The target is the diol dehydratase small subunit from Streptosporangiaceae.

Target sequence: MNRISPQTLRHQAEVALTHGNPQLAANFRRAAELATLSDEDVLRVYEALRPGRSKYDELSDLADWLEANGCPLTAALVREARDHPPTR

Starting antibody Fv, each chain numbered sequentially: VH: EVQLVESGGGLIQPGGSLRLSCAASGLTISDYSMHWVRQAPGKGLEWVSVLDDDGDTYYADSVKGRFTISRNNSKNTLYLQMNSLRAEDTAIYYCARASGSTIRSWGQGTLVTVSS VL: DIQMTQSPSSVSASVGDRVTITCRASQGRIIVVAWYQQKPGKAPQLLIYANSKLQSGVPPRFSGSGSGTDFTLTITSLQPEDFASYYCQQGFYGLPLTFGGGTKVEIK

Predicted starting complex, target first:
Amino acid sequence: MNRISPQTLRHQAEVALTHGNPQLAANFRRAAELATLSDEDVLRVYEALRPGRSKYDELSDLADWLEANGCPLTAALVREARDHPPTR
Amino acid sequence: EVQLVESGGGLIQPGGSLRLSCAASGLTISDYSMHWVRQAPGKGLEWVSVLDDDGDTYYADSVKGRFTISRNNSKNTLYLQMNSLRAEDTAIYYCARASGSTIRSWGQGTLVTVSS
Amino acid sequence: DIQMTQSPSSVSASVGDRVTITCRASQGRIIVVAWYQQKPGKAPQLLIYANSKLQSGVPPRFSGSGSGTDFTLTITSLQPEDFASYYCQQGFYGLPLTFGGGTKVEIK
């Protein structure tokens, strides 16, 4: 698995901000967080975020775990998914 | 203020049955994962069962098939039906409210003694 | 199931001492850890959740740390009211919760 360093991704986030693209900056910052996790854990995050895959309290635990493991921005994304289930 | 008040404990012979109740106030129990956790005299905490906010139930292997967790939403009350009781089921039984897998509130406990 | 190995089983310490209690999970799965205090004759109370977050009303002398399989509760200046048993607990939604065996803290 090829991984871009967290530092490079944070730099790309700063570049995105200087070009007025805060959504792209947020995407790079979450990617920087995920670059610090094992491949297995990254796959669990993506699988949990698939529509209809995870219950409310499961996403709550995942977000708490992500926040405790240096991934607060990814935790916020998981909480957003928890709060907006797929069949709105 | 959240309060969880257990009742229904007592002395029972092996093979007997008891139903524990947990009356809740200050929260709506159907909004949360609700647990039973027990503690044998002088021992540590042992998880027993959960009824989650979607209505799914899970049990520790030591009680599976013998215990049933349930609730009555109109009474805001959680239950634990305990059948085929054994001496090793002797414990204080706590009702507990969780957020995710973390227990946020505990009741005072009710003592169940299973003895000849 | 994940086993939580908690140590020490007991500690005797003086007021003002630093006390450290550890829990080790048997597997490195995604889990969150909580710490509970139980005073004699009382129900447990939440101290720490999500590995390191203090529950509201818990004094700042309590702290939690750790990730992966190794987790620690620290009391930085032991007070007489801290005489209690302490339990770690791991969980993740959909899996059985498990508790450490407990640590009894006795104040000299």
């Amino acid at each position: 698995m090829n991984r871009i360093s967290p530092q490079t991704l944070r730099h790309q986030a700063e570049v995105a901000l200087t070009h007025g693209n805060p959504q792209l900056a947020a995407n790079f910052r979450r990617a920087a967080e995920l670059a610090t996790l094992s491949d297995e854990d990254v796959l669990r995050v993506y699988e949990a975020l698939r529509p209809g895959r995870s219950k409310y309290d499961e996403l709550s635990d995942l977000a708490d775990w992500l926040e405790a493991n240096g991934c607060p921005l990814t935790a916020a994304l998981v909480r957003e998914a928890r709060d907006h289930p797929p069949t709105r | 203020e959240v309060q969880l008040v257990e009742s229904g404990g007592g002395l029972i012979q092996p093979g007997g049955s008891l139903r524990l109740s947990c009356a809740a106030s200050g929260l709506t129990i159907s909004d949360y994962s609700m647990h039973w956790v027990r503690q044998a005299p002088g021992k540590g905490l042992e998880w027993v069962s959960v009824l989650d906010d979607d209505g799914d139930t899970y049990y520790a292997d030591s009680v599976k098939g013998r215990f049933t967790i349930s609730r009555n939403n109109s009474k805001n009350t959680l239950y634990l039906q305990m059948n085929s009781l054994r001496a090793e089921d002797t414990a204080i039984y706590y009702c507990a409210r969780a957020s995710g897998s973390t227990i946020r509130s505990w009741g005072q406990g009710t003592l169940v003694t299973v003895s000849s | 199931d994940i086993q939580m190995t908690q140590s020490p089983s007991s500690v005797s310490a003086s007021v003002g001492d630093r006390v450290t209690i550890t829990c080790r999970a048997s597997q490195g799965r995604i889990i969150v850890v909580a710490w509970y205090q139980q005073k004699p004759g009382k129900a447990p109370q939440l101290l720490i959740y999500a590995n390191s977050k203090l529950q509201s009303g818990v004094p700042p002398r309590f702290s939690g740390s750790g990730s992966g399989t190794d987790f620690t509760l620290t009391i930085t200046s032991l007070q007489p009211e801290d005489f209690a048993s302490y339990y770690c607990q791991q969980g993740f939604y959909g899996l059985p919760l498990t508790f450490g065996g407990g640590t009894k803290v006795e104040i000299k």

All structures and effects described here are computed rather than measured, and real binding may differ.

## Step 1

Heavy-chain D54W is combined with light-chain I30F+A50D. Heavy-chain Asp54 rests against target Lys55, light-chain Ile30 against target Asp41, Arg44 and Trp65, and light-chain Ala50 against target Asp64. Our model estimates that these substitutions greatly diminish binding, so the starting design remains the current lead. No reliable pose emerges, though added bulk or repulsion from target Asp64 could be responsible.

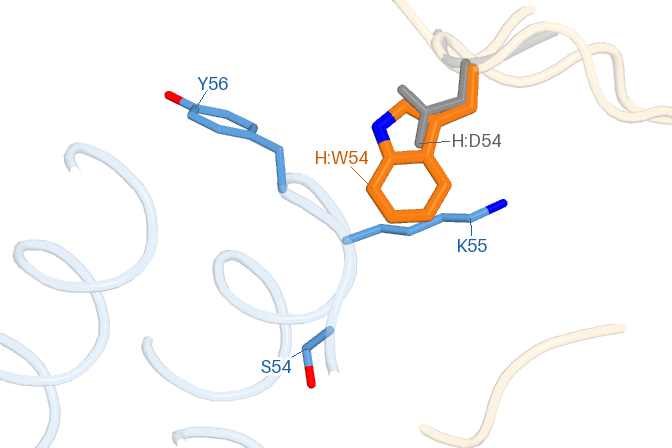
Heavy-chain D54W overlaid on the earlier pose, with the old side chain gray, the new one orange, and target Ser54, Lys55 and Tyr56 blue. These views use one predicted model apiece and draw its polar contacts as dashes; the text follows the consensus of the predictions, so the two can differ.

## Step 2

Heavy-chain D53Y+G100H comes with light-chain R29W. Heavy-chain Asp53 sits near the like-charged target Asp57, heavy-chain Gly100 grazes target Asp57 and Asp61, and light-chain Arg29 has no stable contact. The predicted effect on binding, judged against the current lead, is a large reduction. The variant cannot be placed confidently. Histidine may crowd the space beside the target helix.

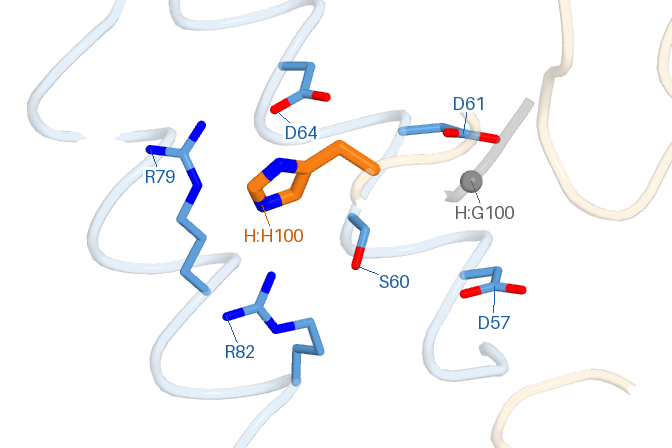
Heavy-chain G100H near target Asp57, Ser60, Asp61 and Asp64.

## Step 3

Heavy-chain D56Q+S101T replaces an aspartate salt-bridged to target Lys55 and a serine whose backbone and hydroxyl hydrogen-bond to target Asp61. With this pair, predicted binding suffers badly. There is no dependable structure to inspect, but the lost charge and threonine's extra methyl are both suspects.

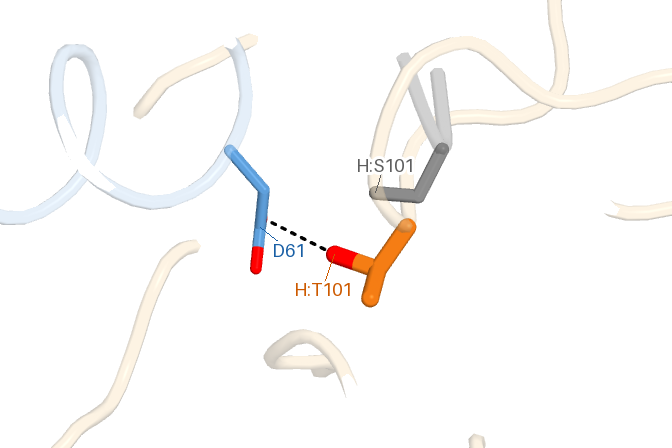
Heavy-chain S101T beside target Asp61.

## Step 4

Heavy-chain D56R, at the salt bridge to target Lys55, joins light-chain I31V+F92Y. Light-chain Ile31 brushes target Trp65, while light-chain Phe92 lies against target Glu58, Asp61 and Leu62. Relative to the current lead, this variant sharply reduces modelled binding. Its pose is unresolved, though arginine would plausibly repel the target lysine.

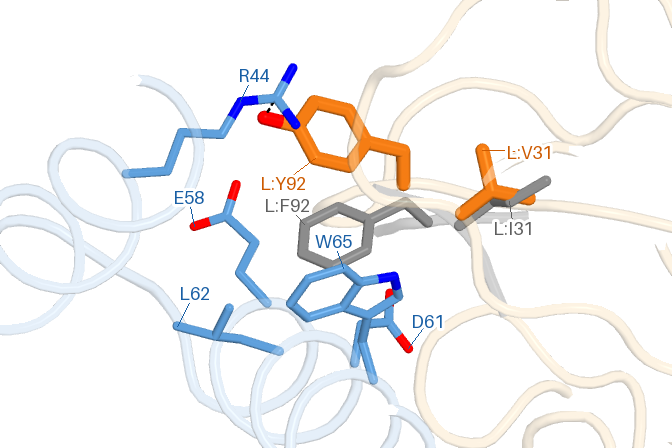
Light-chain I31V+F92Y with target Arg44, Glu58, Asp61, Leu62 and Trp65.

## Step 5

Heavy-chain S33F+G100S accompanies light-chain Y93I. Heavy-chain Ser33 hydrogen-bonds to target Asp57, which the glycine skims. Light-chain Tyr93 contacts target Lys55, Asp57 and Glu58, with a backbone hydrogen bond to target Asp61. If these substitutions are introduced, binding is expected to weaken greatly. Without a trustworthy pose, the cause stays open.

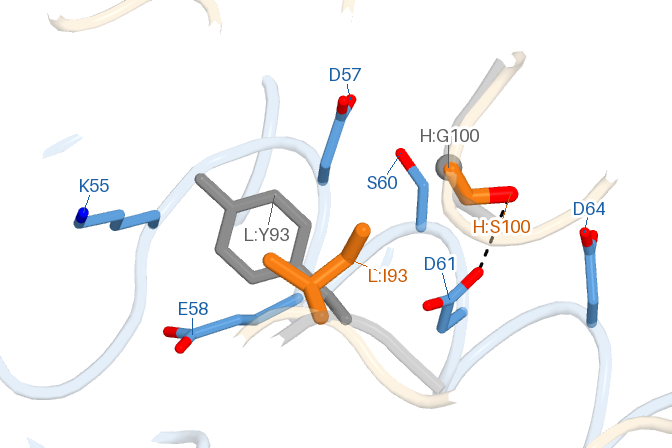
Light-chain Y93I and heavy-chain G100S near target Lys55, Asp57, Glu58 and Asp61.

## Step 6

Heavy-chain S99T and light-chain R29S alter residues with no consistent target contact. Under this pair, the interface is predicted to become stronger, and both carry forward into the current lead. Heavy-chain Thr99 now grazes target Asp57 and Asp61, and light-chain Ser29 brushes target Trp65. Such faint contacts do not explain the gain.

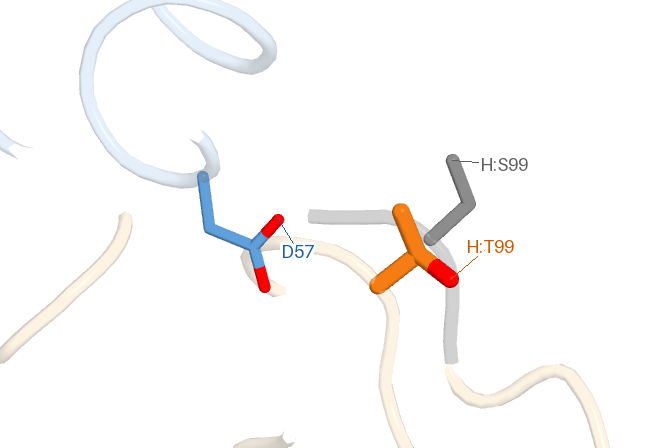
Heavy-chain S99T beside target Asp57.

## Step 7

Light-chain I30N puts a polar amide where isoleucine nestles against target Asp41, Arg44 and Trp65. Our model estimates that this diminishes binding. Asparagine hydrogen-bonds to target Arg44 but gives up the packing, and light-chain Phe92 loses target Leu62. Despite new contacts elsewhere, the bond seems a poor trade for nonpolar cover over the target tryptophan.

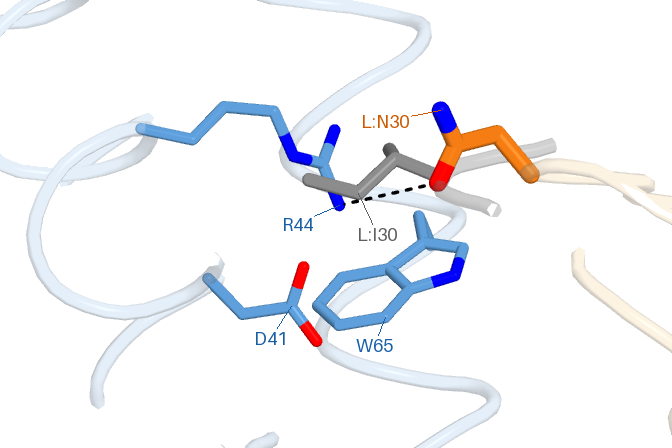
Light-chain I30N with target Asp41, Arg44 and Trp65.

## Step 8

Heavy-chain A98S and light-chain I31V change residues that only skim target Asp57 and Trp65, respectively. The computed effect on binding, against the current lead, is a reduction. The serine makes no lasting contact, and the valine still skims target Trp65. Light-chain Ile30 loses target Asp41, so a small loop shift may contribute.

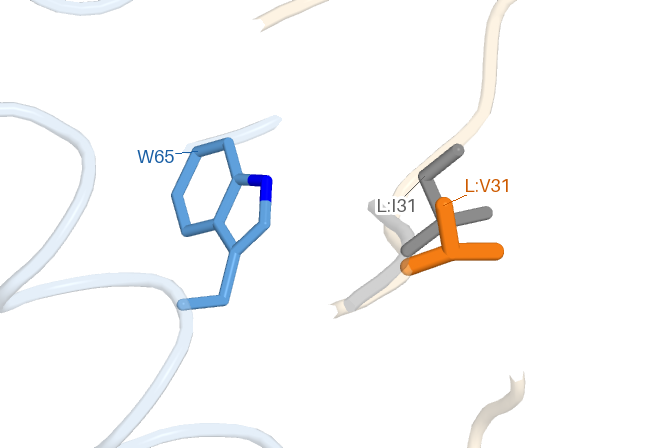
Light-chain I31V beside target Trp65.

## Step 9

Heavy-chain T99Y is paired with light-chain F92E. The threonine grazes target Asp57 and Asp61, and the phenylalanine presses against target Asp61 and Leu62. Here, predicted binding suffers. The tyrosine reaches target Ser60 and hydrogen-bonds to target Arg82, but the glutamate finds no steady partner, and light-chain Tyr93 loses its bond to target Asp61. Swapping a ring for a carboxylate beside an acidic helix probably outweighs the gains.

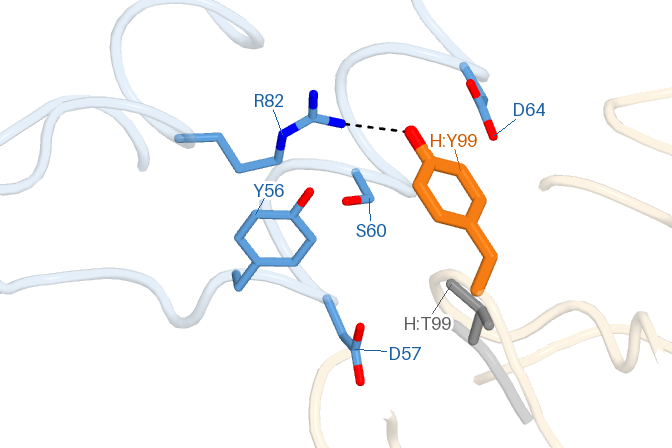
Heavy-chain T99Y near target Tyr56, Asp57, Ser60 and Arg82.

## Step 10

Heavy-chain G100N joins light-chain I30P+K53Y. The glycine now has a backbone hydrogen bond to target Asp57, and the isoleucine covers target Asp41, Arg44 and Trp65. Light-chain Lys53 salt-bridges target Glu67, near the like-charged target Arg79. Relative to the current lead, the variant greatly reduces expected binding. No convincing pose results. Distorted loops or removal of the salt bridge could account for it.

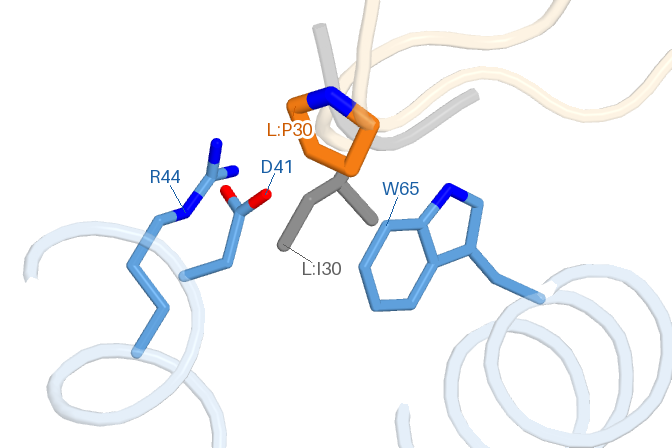
Light-chain I30P overlaid on the earlier pose, with target Asp41, Arg44 and Trp65.

## Step 11

Light-chain I30L moves the branch point of the side chain facing target Asp41, Arg44 and Trp65. If it is introduced, predicted binding stays about the same, so the current lead stands. Leucine retains target Arg44 and Trp65, while light-chain Ser29 gains a hydrogen bond to target Asp41. That may offset lost contacts between heavy-chain Asp54 and target Lys55, and between light-chain Tyr93 and target Asp61.

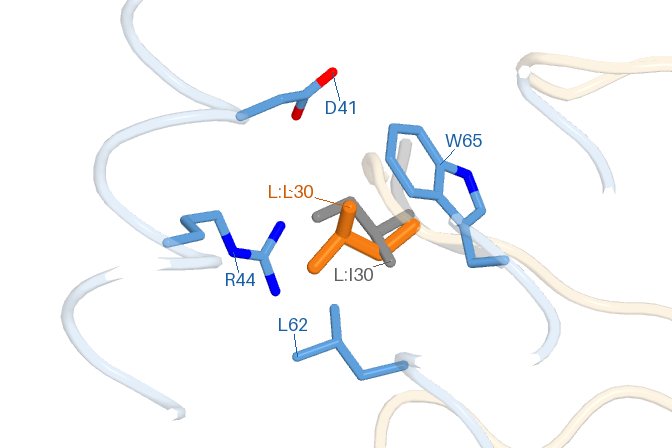
Light-chain I30L with target Asp41, Arg44, Leu62 and Trp65.

## Step 12

Light-chain V32L lengthens a side chain resting on target Asp64 and Trp65. Under V32L, the modelled interface becomes stronger, and the substitution joins the current lead. Leucine keeps those contacts and adds target Asp61, suggesting that its extra carbon fills spare room along the helix.

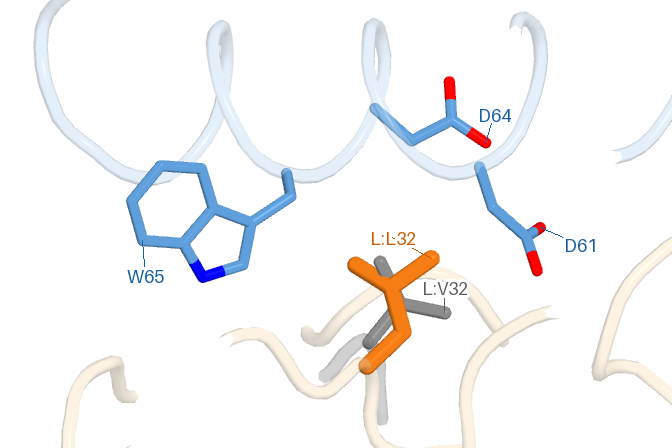
Light-chain V32L with target Asp61, Asp64 and Trp65.

## Step 13

Light-chain F92L removes a ring that now touches target Arg44, Asp61 and Leu62. Our model estimates that this diminishes binding. Leucine reaches only target Asp61, so hydrophobicity alone appears insufficient without the ring's breadth.

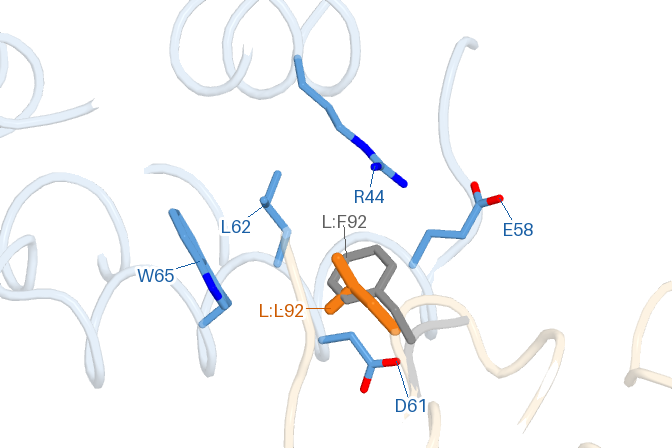
Light-chain F92L near target Arg44, Asp61 and Leu62.

## Step 14

Heavy-chain M34I+S101A comes with light-chain I30M. Heavy-chain Met34 has no regular target contact, heavy-chain Ser101 hydrogen-bonds to target Asp61, and light-chain Ile30 covers target Asp41, Arg44 and Trp65. The predicted effect on binding, judged against the current lead, is an improvement, and all three are kept.

Heavy-chain Ile34 stays off the target, and heavy-chain Ala101 keeps only the backbone bond. Light-chain Met30 covers the same patch as before, while light-chain Ser29 gains a hydrogen bond to target Asp41. Heavy-chain Asp53 now packs against and salt-bridges target Lys55, which loses its packing with heavy-chain Asp54 and light-chain Tyr93. Heavy-chain Gly100 loses its bond to target Asp57. Flexible methionine and smaller alanine may let the loops settle better, but no substitution can be credited separately.

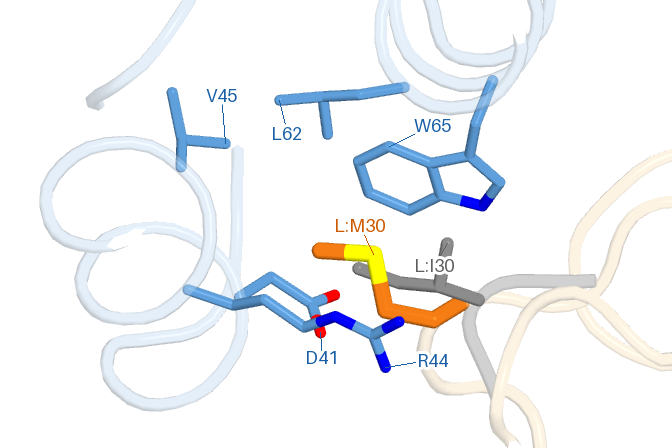
Light-chain I30M with target Asp41, Arg44, Val45, Leu62 and Trp65.

## Step 15

Light-chain L32T puts a shorter, polar residue where leucine spans target Asp61, Asp64 and Trp65. With L32T, computed binding suffers heavily. Threonine retains only target Trp65. Heavy-chain Asp53 leaves target Lys55 for the like-charged target Asp57, and light-chain Ser29 loses its bond to target Asp41. Leucine's reach may therefore help seat both chains.

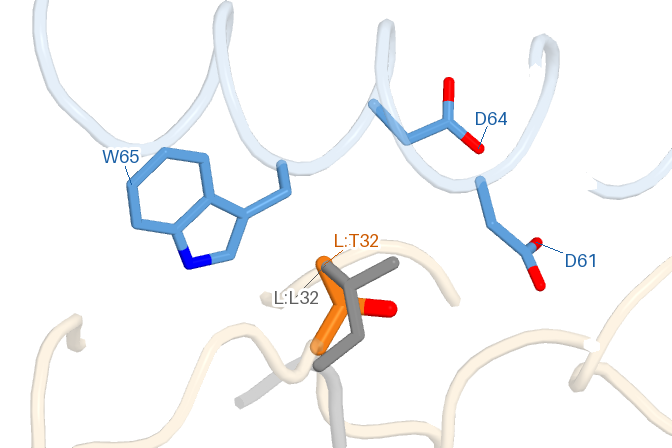
Light-chain L32T with target Asp61, Asp64 and Trp65.

## Step 16

Heavy-chain T99P accompanies light-chain S29R+F92R. The threonine skims target Asp57 and Asp61, and the serine hydrogen-bonds to target Asp41. The phenylalanine contacts target Asp61, Leu62 and Trp65, with a backbone hydrogen bond to target Arg44. Relative to the current lead, this variant steeply reduces predicted binding.

The proline only grazes target Asp57, and light-chain Arg29 leans on target Glu40 instead of Asp41. Light-chain Arg92 loses the ring's packing and sits near target Arg44, so charge repulsion likely contributes.

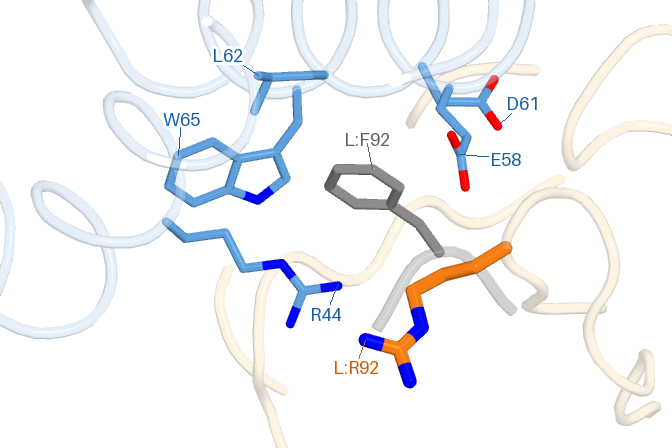
Light-chain F92R near target Arg44, Asp61, Leu62 and Trp65.

## Step 17

Heavy-chain T99V joins light-chain Y93P. The threonine lightly touches target Asp57 and Asp61, and the tyrosine now has a backbone hydrogen bond to target Arg44. Under this pair, the interface is expected to become weaker. Valine keeps the faint contacts, but proline disengages, and light-chain Phe92 also loses its bond to target Arg44. Proline probably bends the loop away from bonding geometry.

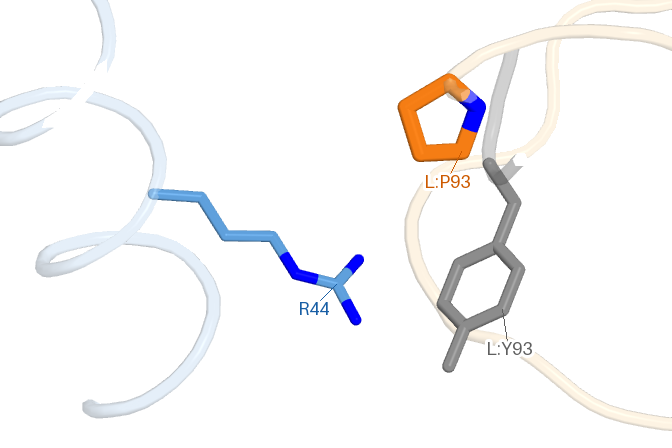
Light-chain Y93P beside target Arg44.

## What the predictions favor

The best design comes from step 14, carrying heavy-chain M34I+S99T+S101A and light-chain R29S+I30M+V32L. It is predicted to bind far better than the start, with a confidently modelled interface.

Final design: VH: EVQLVESGGGLIQPGGSLRLSCAASGLTISDYSIHWVRQAPGKGLEWVSVLDDDGDTYYADSVKGRFTISRNNSKNTLYLQMNSLRAEDTAIYYCARATGATIRSWGQGTLVTVSS VL: DIQMTQSPSSVSASVGDRVTITCRASQGSMILVAWYQQKPGKAPQLLIYANSKLQSGVPPRFSGSGSGTDFTLTITSLQPEDFASYYCQQGFYGLPLTFGGGTKVEIK

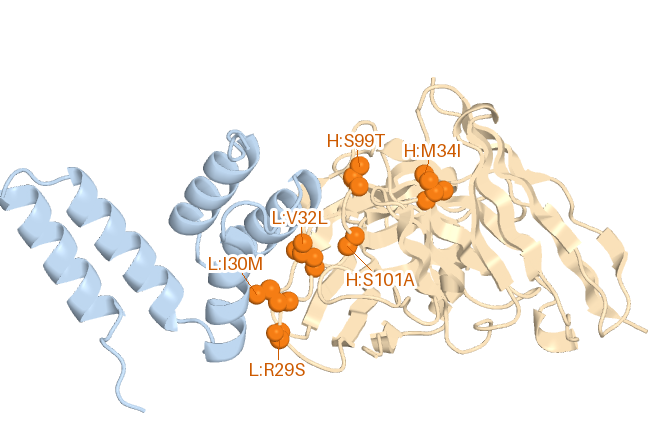
The whole final complex, with the target pale blue, the binder pale orange and side chains changed from the start as orange spheres.

The predictions favor nonpolar light-chain side chains around target Trp65, despite the surrounding acidic residues. Single substitutions give the clearest evidence: light-chain position 32 prefers leucine to valine or threonine, 92 prefers phenylalanine to leucine, and 30 accepts isoleucine or leucine better than asparagine. Methionine also suits position 30, though it was tested only in combination.

Around that core, the favored design has heavy-chain Asp53 and Asp54 facing target Lys55, light-chain Lys53 facing target Asp64 and Glu67, and light-chain Ser29 bonding to target Asp41. Backbone hydrogen bonds link light-chain Phe92 and Tyr93 to target Arg44, and the small heavy-chain Ala101 to target Asp61.

More tentatively, since the evidence comes from combined substitutions, the predictions disfavor charge at light-chain 92, proline at light-chain 30 or 93, and replacing heavy-chain Asp56 or Gly100.